# Side-chain replacements in a minibinder against a UPF0149 family protein

The surface that the binder covers is a largely helical face of a UPF0149 family protein from a Pseudomonadales bacterium, where a strip of hydrophobic side chains runs between acidic borders. All structures and binding changes described here are computational predictions rather than experimental observations.

Target sequence: MDFDSESIAALAADMGDELSGARLHGAMVGGLCGGGADAGVWEPVLEAALGDAQIGACEPELRQMLSLTEAALADSEYTFEPMLPDEGEPLADRVQALADWCDAFVLAYAAAARDAQREQMSDEAGELLEDLTAIAGGLDPAAMGEDDEDEEDYMQILEFVRIAALNLYAERRPGADTVLH

Starting binder, 68 residues: MMTLREIKQRLLEFAVRRAASADDGDFADARFFLPWLGDVLRTDPDLGPEIVAGFDRYERILRRRRRR

Predicted complex (target, then binder):
Amino acid sequence: MDFDSESIAALAADMGDELSGARLHGAMVGGLCGGGADAGVWEPVLEAALGDAQIGACEPELRQMLSLTEAALADSEYTFEPMLPDEGEPLADRVQALADWCDAFVLAYAAAARDAQREQMSDEAGELLEDLTAIAGGLDPAAMGEDDEDEEDYMQILEFVRIAALNLYAERRPGADTVLH
Amino acid sequence: MMTLREIKQRLLEFAVRRAASADDGDFADARFFLPWLGDVLRTDPDLGPEIVAGFDRYERILRRRRRR
Repeated sequence: MDFDSESIAALAADMGDELSGARLHGAMVGGLCGGGADAGVWEPVLEAALGDAQIGACEPELRQMLSLTEAALADSEYTFEPMLPDEGEPLADRVQALADWCDAFVLAYAAAARDAQREQMSDEAGELLEDLTAIAGGLDPAAMGEDDEDEEDYMQILEFVRIAALNLYAERRPGADTVLH
Repeated sequence: MMTLREIKQRLLEFAVRRAASADDGDFADARFFLPWLGDVLRTDPDLGPEIVAGFDRYERILRRRRRR
């Protein structure tokens, strides 16, 4: 199975006419960061972030994508990246996709933490989620300029989001250095 | 609504606070955000004094916490 932004966008399109790959990927990552990859509870978590998406009808493909997404998050070489439109797309579209990704992330994270009965979080995790919420709701794509500074700012914000997801994933995984090695 | 620059400033303040809070127990979090701070400083050197001021501000807060 291909694991790239095109494959995630295709799955999102199968799940709903208005569902973007960015929202689907953000929801999957947020759910994994908030509660882990329990196949028995992932469907309600994704429903919280995605609404009226056809989650059950796409269950085999979703389960496969969740597994690949978690493998990227758990990778010791930090290869995880948010699946967003590439540099060839207009900046306003990339900014909107990043906002959508962050919005779905925060919603799925909160739902997953609730389902896992791990609603308590560190001050650091709470602050990161507030930053992602600011990206989700605070950006105005219509205010995007066409200069190189906006491109650089976007790329740096995207890198921050990548690092934030990796940090949140690591914090919610207890016993990463178990002595049973 | 906020511009990309305004969002980046918010993220910078968070990252500076994480970097300034690094001690034996919290140093791992700072390691993720230090390279990011370096990238921001390289692309926008005007933020250098603001970064230093941010470190000074949060270092003082952390010193108070350690004495409690």

Binder helix 1 lays L4, I7, L11 and F14 along the strip, while helix 2 contributes F32, F33 and W36. Each step makes two replacements in the baseline, the best design so far, and is judged against it.

## Helix 1, the N-terminus and the acidic borders

Step 1 makes L11V and R18Y in helix 1 and is predicted to weaken binding. L11 lies against target D131, I135, I157 and F160, but the shorter valine reaches neither isoleucine. Y18 trades a salt bridge with target E124 for a hydrogen bond to N167. Poorer filling of the strip is a plausible cause, though either replacement could contribute.

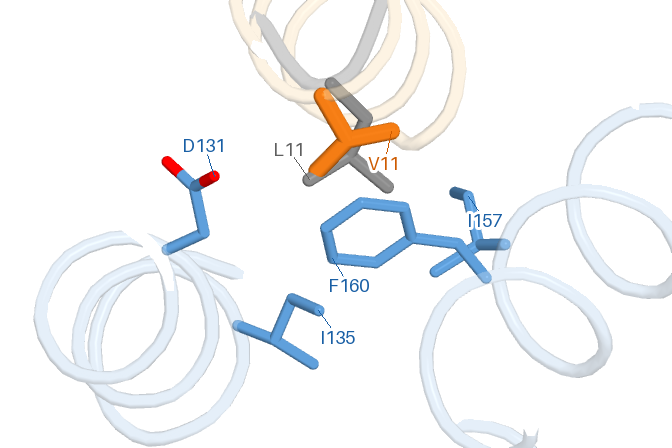
L11V beside target D131, I135, I157 and F160, with the old side chain gray, the new one orange and target residues blue. Here and below, any dashes link polar atoms that lie close in one sampled model; only those that persist from model to model count as bonds in the text.

Step 2 pairs M1E at the N-terminus with D39E in helix 2, leaving predicted affinity essentially unchanged. M1 rests on the target loop G138–D140, which glutamate only grazes, so this packing seems dispensable. Either acid at binder position 39 merely brushes target Q156.

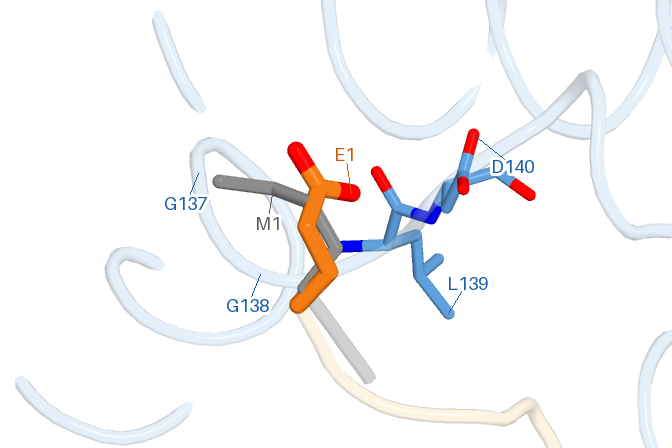
M1E beside target G137, G138, L139 and D140.

M1K and R18M, in step 3, are predicted to be tolerated, without gain. K1 hydrogen-bonds to the backbone of target G137 and L139. M18 still lies against target E124 but cannot form the salt bridge, which may be inessential or offset by the lysine's bonds.

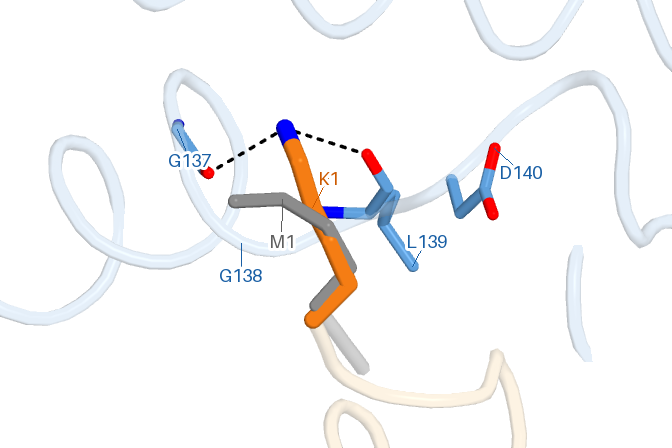
M1K beside target G137, G138, L139 and D140.

Step 4 combines M2E, in the N-terminal loop, with D29S in helix 2 and performs on a par with the baseline in silico. Position 2 bonds to target G138 through its backbone, which glutamate preserves. S29 turns a like-charge encounter with target E124 into a hydrogen bond, with no evident net benefit.

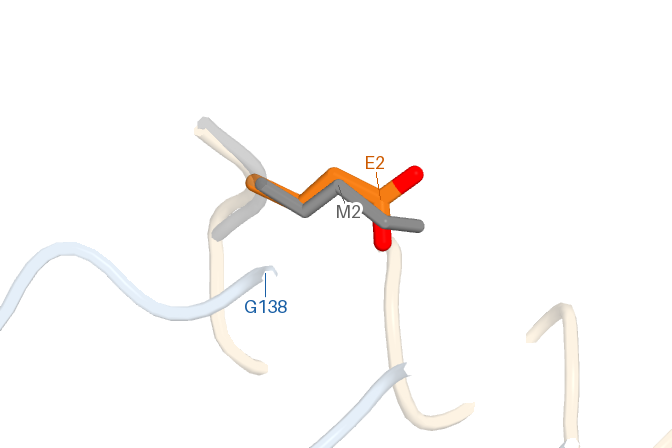
M2E beside target G138.

With R18K and helix 2 replacement V40E in step 5, predicted affinity decreases sharply. Lysine retains the packing and salt bridge with target E124, whereas E40 loses valine's contact with Q156. Suspicion therefore falls on the glutamate, which adds negative charge near an acidic surface.

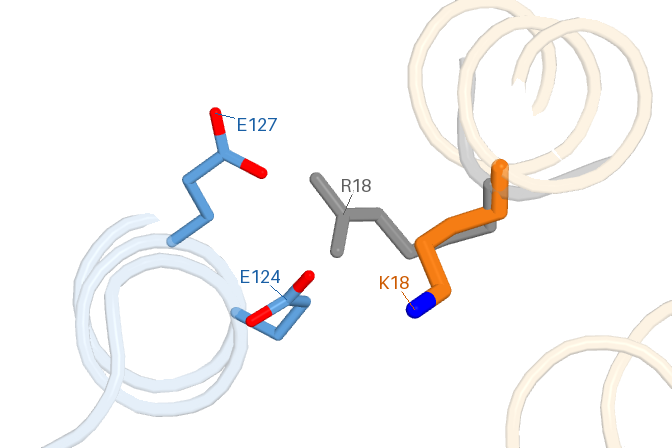
R18K beside target E124 and E127.

Step 6, M1S with I51F in helix 3, is predicted to be neutral. Serine hardly reaches the target loop that methionine covers, and neither residue at position 51 makes a lasting target contact. The first four baseline-like designs are set aside along with the weaker ones, so the starting sequence stands.

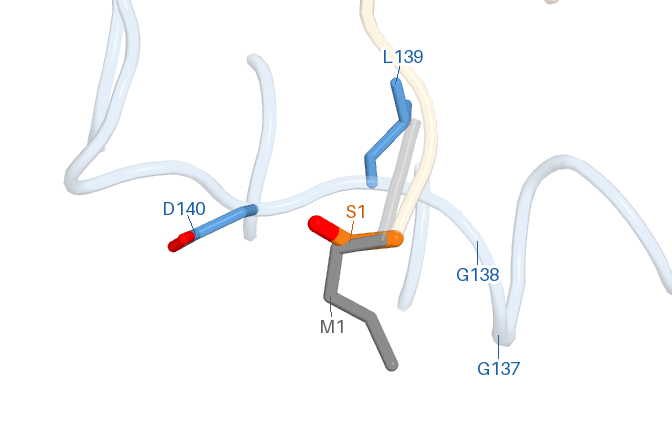
M1S beside target G137, G138, L139 and D140.

## The hydrophobic strip and the start of helix 2

Step 7 introduces I7M in helix 1 and F32M in helix 2 and is predicted to improve binding. M7 keeps isoleucine's partners, target A134, I135, L139 and I157. M32 preserves contact with target Y78 and I163 and also reaches L166. Elsewhere, binder D29 gains a backbone hydrogen bond to N167 and T43 meets E152, while K8 leaves I157. Flexible methionines may fit these nonpolar patches better, although their contributions cannot be separated. Both enter the baseline.

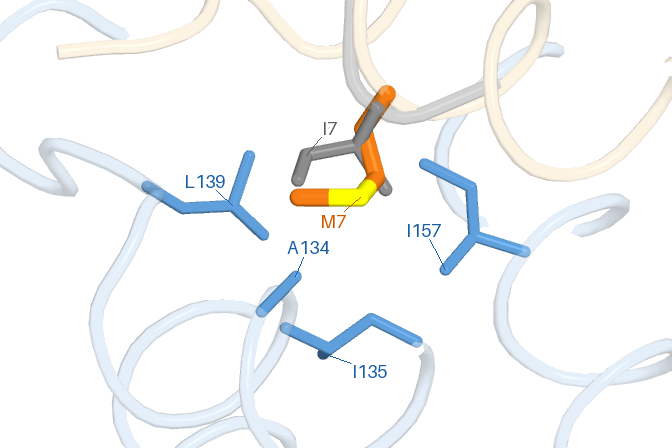
I7M beside target A134, I135, L139 and I157.

R5E and M7E, both in helix 1, are predicted to be severely damaging in step 8. The model finds no reliable bound arrangement, so new contacts cannot be read. In the baseline, R5 lies against target D153 and M7 occupies the hydrophobic strip. Glutamates would presumably bring repulsion at the former site and a buried charge at the latter.

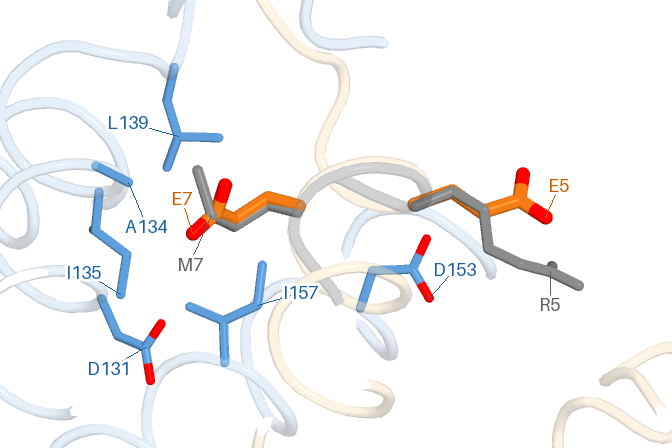
M7E and R5E with target D131, A134, I135, L139, D153 and I157.

Step 9 brings together M1S and D29S and outperforms the baseline in silico. Position 1 remains peripheral. S29 keeps the backbone bond to target N167, settles against Y78 and L166, and hydrogen-bonds to D177. Binder F14, F27 and F33 gain contacts with target E124, A170 and N167, respectively. A small, uncharged residue probably lets the start of helix 2 sit closer to this acidic region. Both replacements appeared earlier in neutral pairs, so the benefit may depend on context, including the two methionines. Both serines are carried forward.

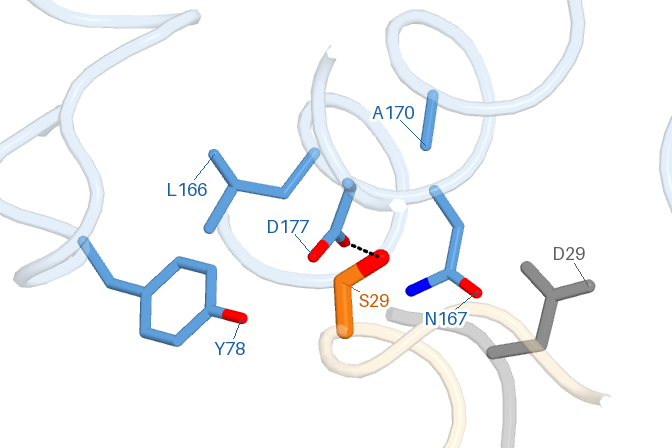
D29S beside target Y78, L166, N167, A170 and D177, with the old binder superimposed on the new pose.

Step 10 makes F27I, in the loop before helix 2, and A28R at that helix's start, and is predicted to impair binding. Isoleucine loses the ring's contacts with target A170 and E171. R28 reaches both, forming a salt bridge with E171, but alanine's backbone bond to D177 disappears, as do those from binder S29 and A30 to N167. The salt bridge apparently cannot compensate for this looser fit.

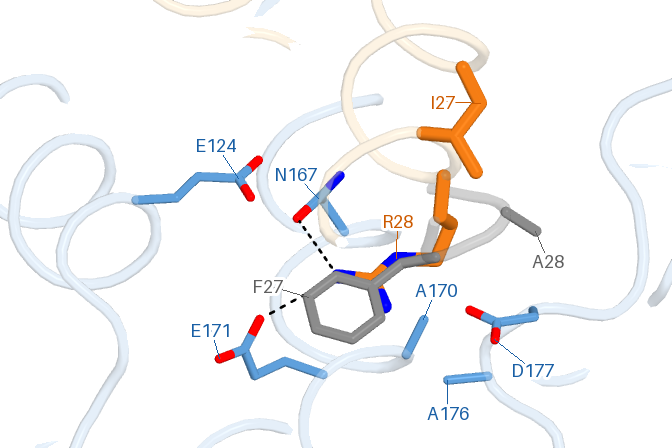
A28R and F27I with target E124, N167, A170, E171, A176 and D177, with the old binder superimposed on the new pose.

In step 11, A28R with F33Y in helix 2 underperforms in silico. R28 now forms a salt bridge with target D177 in place of the backbone bond. Y33 stays on target F160 and I163 and hydrogen-bonds to N167. However, binder F27 leaves A170 and E171, and S29 leaves L166, suggesting that the larger side chains disturb the local packing.

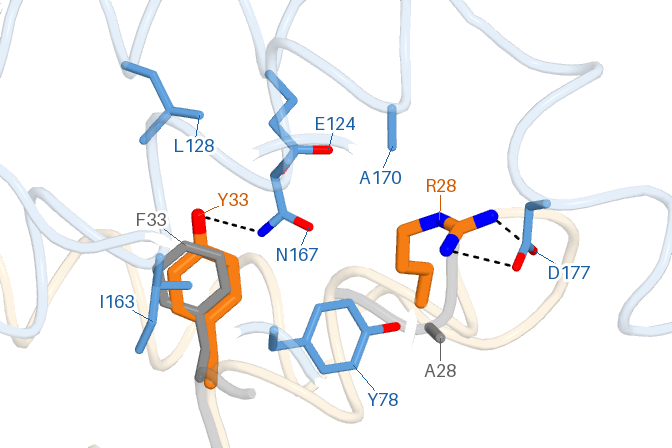
F33Y and A28R with target Y78, E124, L128, I163, N167, A170 and D177.

## Position 18 and its surroundings

Predicted affinity decreases in step 12, which combines R18W and F33Y. In this baseline, R18 simply rests on target E124. Tryptophan spreads across D123, E124 and E127, hydrogen-bonding to E127. Y33 bonds to target E124 and N167 but leaves F160, and binder F14, F27 and S29 each lose packing. The added polar contacts seem a poor exchange.

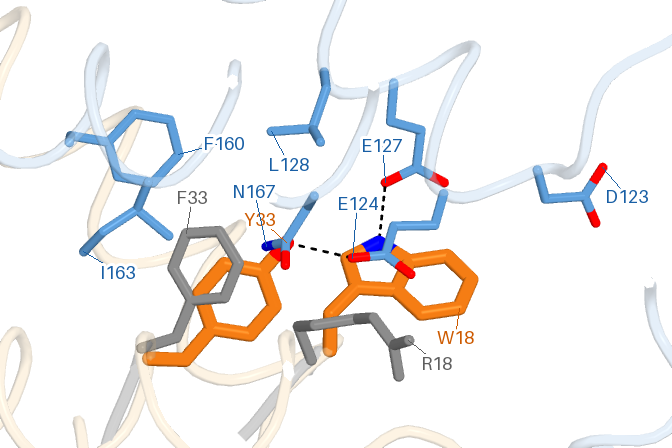
F33Y and R18W with target D123, E124, E127, L128, F160, I163 and N167.

Step 13 couples R18W with V52G in helix 3 and is predicted to weaken binding. W18 covers target E124 and E127, binder F14 shifts from E124 toward D131, and F27 and S29 lose A170 and L166. The bulky ring may displace its neighbors. Position 52 is away from the target, but glycine could destabilize its helix.

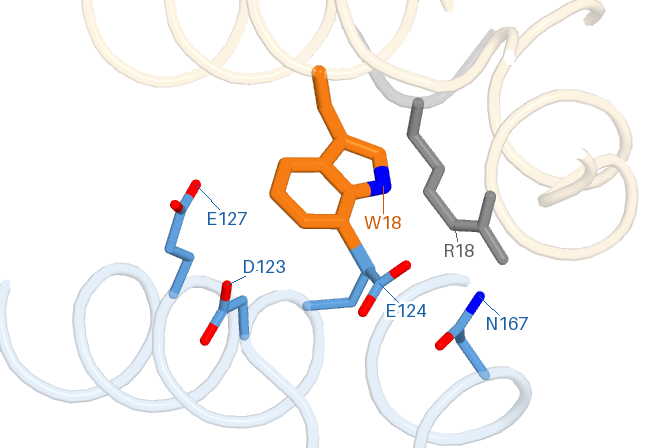
R18W beside target D123, E124, E127 and N167.

R5S and R18Y, in step 14, are predicted to impair binding. Position 5 scarcely contacts target D153 with either side chain. Y18 lies on target E124 and bonds to N167, yet binder F14 loses E124 and F27 loses A170 and E171. Ring bulk may be responsible, as may the removal of two positive charges near an acidic target.

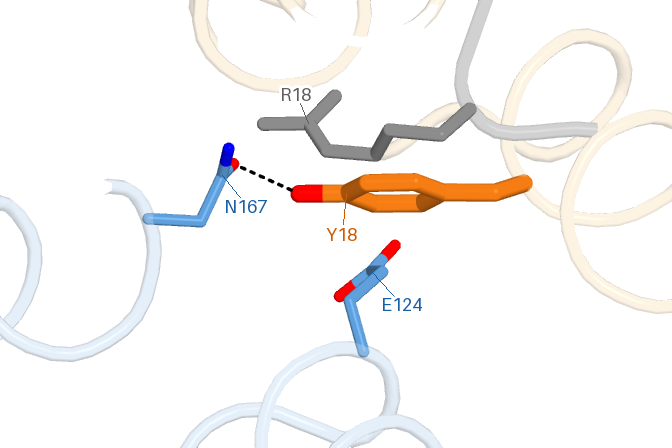
R18Y beside target E124 and N167.

## Both ends of helix 2 and the adjoining helix 1 contacts

Step 15 joins A28R to the C-terminal R68Q and underperforms in silico. R28 gives up the backbone bond to target D177 and only skims A170. Position 68 has no stable target contact before or after, making A28R the likelier cause, consistent with its earlier appearances.

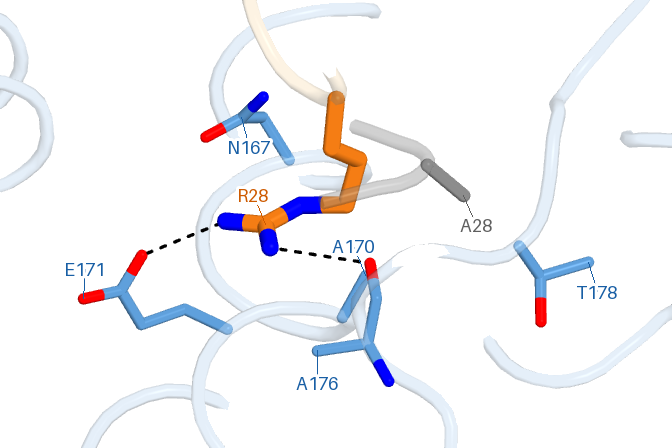
A28R beside target N167, A170, E171, A176 and T178, with the old binder superimposed on the new pose.

Step 16 places R42Y and T43S late in helix 2, and predicted affinity decreases steeply. Tyrosine loses arginine's marginal contact with target E152. S43 keeps the hydrogen bond to Q156 and replaces threonine's packing on E152 with another hydrogen bond. Distant binder F14 and F27 also lose contacts. Losing a positive charge and a methyl group may matter, but the local contacts do not explain so large an effect.

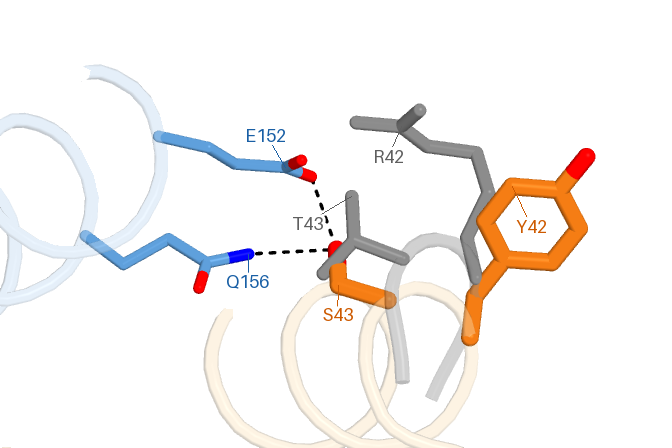
T43S and R42Y beside target E152 and Q156.

M7Q and K8R, the helix 1 replacements of step 17, are predicted to weaken binding greatly. Q7 loses target A134 and places a polar amide against I135, L139 and I157. R8 preserves lysine's salt bridge to D153 and hydrogen bond to Q156, and F14 and F27 again lose contacts. Burial of the amide is the more probable cause, echoing step 8.

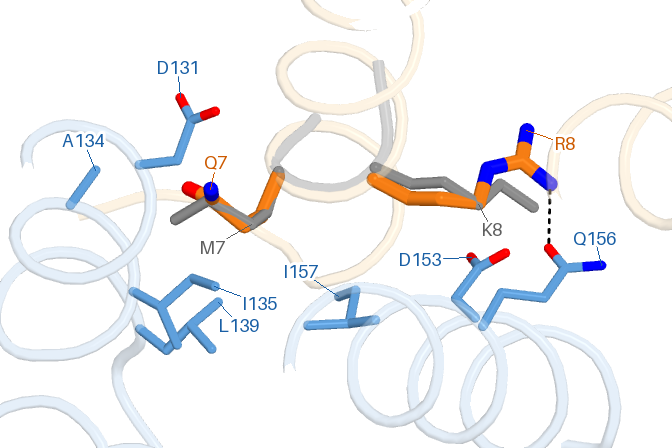
M7Q and K8R with target D131, A134, I135, L139, D153, Q156 and I157.

Step 18 makes R18L and M32N and is predicted to impair binding. L18 no longer holds target E124. N32 hydrogen-bonds to target N167 but abandons Y78, I163 and L166, a nonpolar patch that a short polar side chain is presumably ill suited to cover.

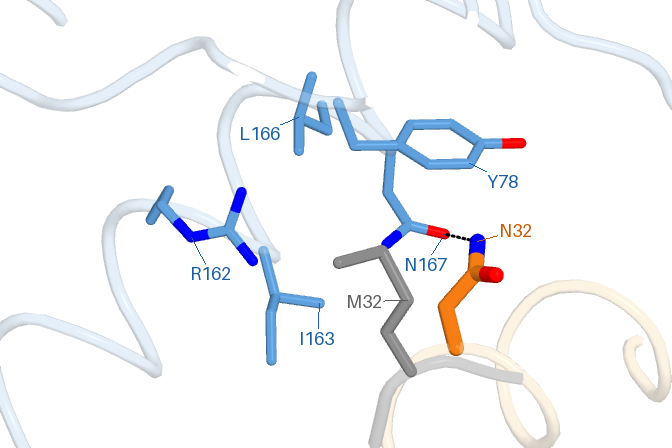
M32N beside target Y78, R162, I163, L166 and N167.

## What the target wants from a binder

The best design comes from step 9 and carries M1S, I7M, D29S and F32M. It has a confidently modelled interface and is predicted to bind far more strongly than the starting design.

Final binder: SMTLREMKQRLLEFAVRRAASADDGDFASARMFLPWLGDVLRTDPDLGPEIVAGFDRYERILRRRRRR

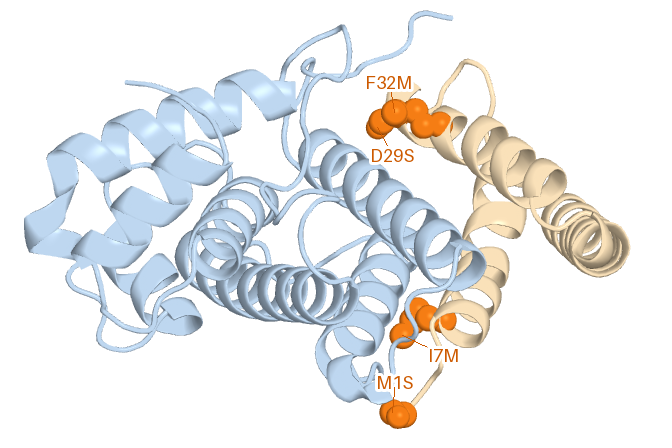
The final complex, with the target pale blue, the binder pale orange and side chains that differ from the start as orange spheres.

The predictions favor continuous nonpolar cover of the target's strip, from L139 and I135 through I157 and F160 to I163, L166 and Y78. Binder L4, M7, L11, F14, M32, F33 and W36 provide it, although L4, F14 and W36 are never varied. At the start of helix 2, the favored arrangement has F27 on target A170 and E171, with small A28 and S29 allowing backbone bonds to D177 and N167. Along the borders, binder K8, R10 and R17 pair with target D153, D131 and E124/E127, and T43 bonds to Q156. Position 1 appears permissive.

Since every replacement comes in a pair, individual cautions remain inferences. The predictions disfavor polar residues at binder positions 7 and 32, a shorter side chain at 11, arginine at 28, tyrosine at 33, aromatic rings at 18, glutamate at 5 or 40, and the combination of R42Y and T43S. New hydrogen bonds or salt bridges are not expected to help when they cost hydrophobic packing or close backbone contact.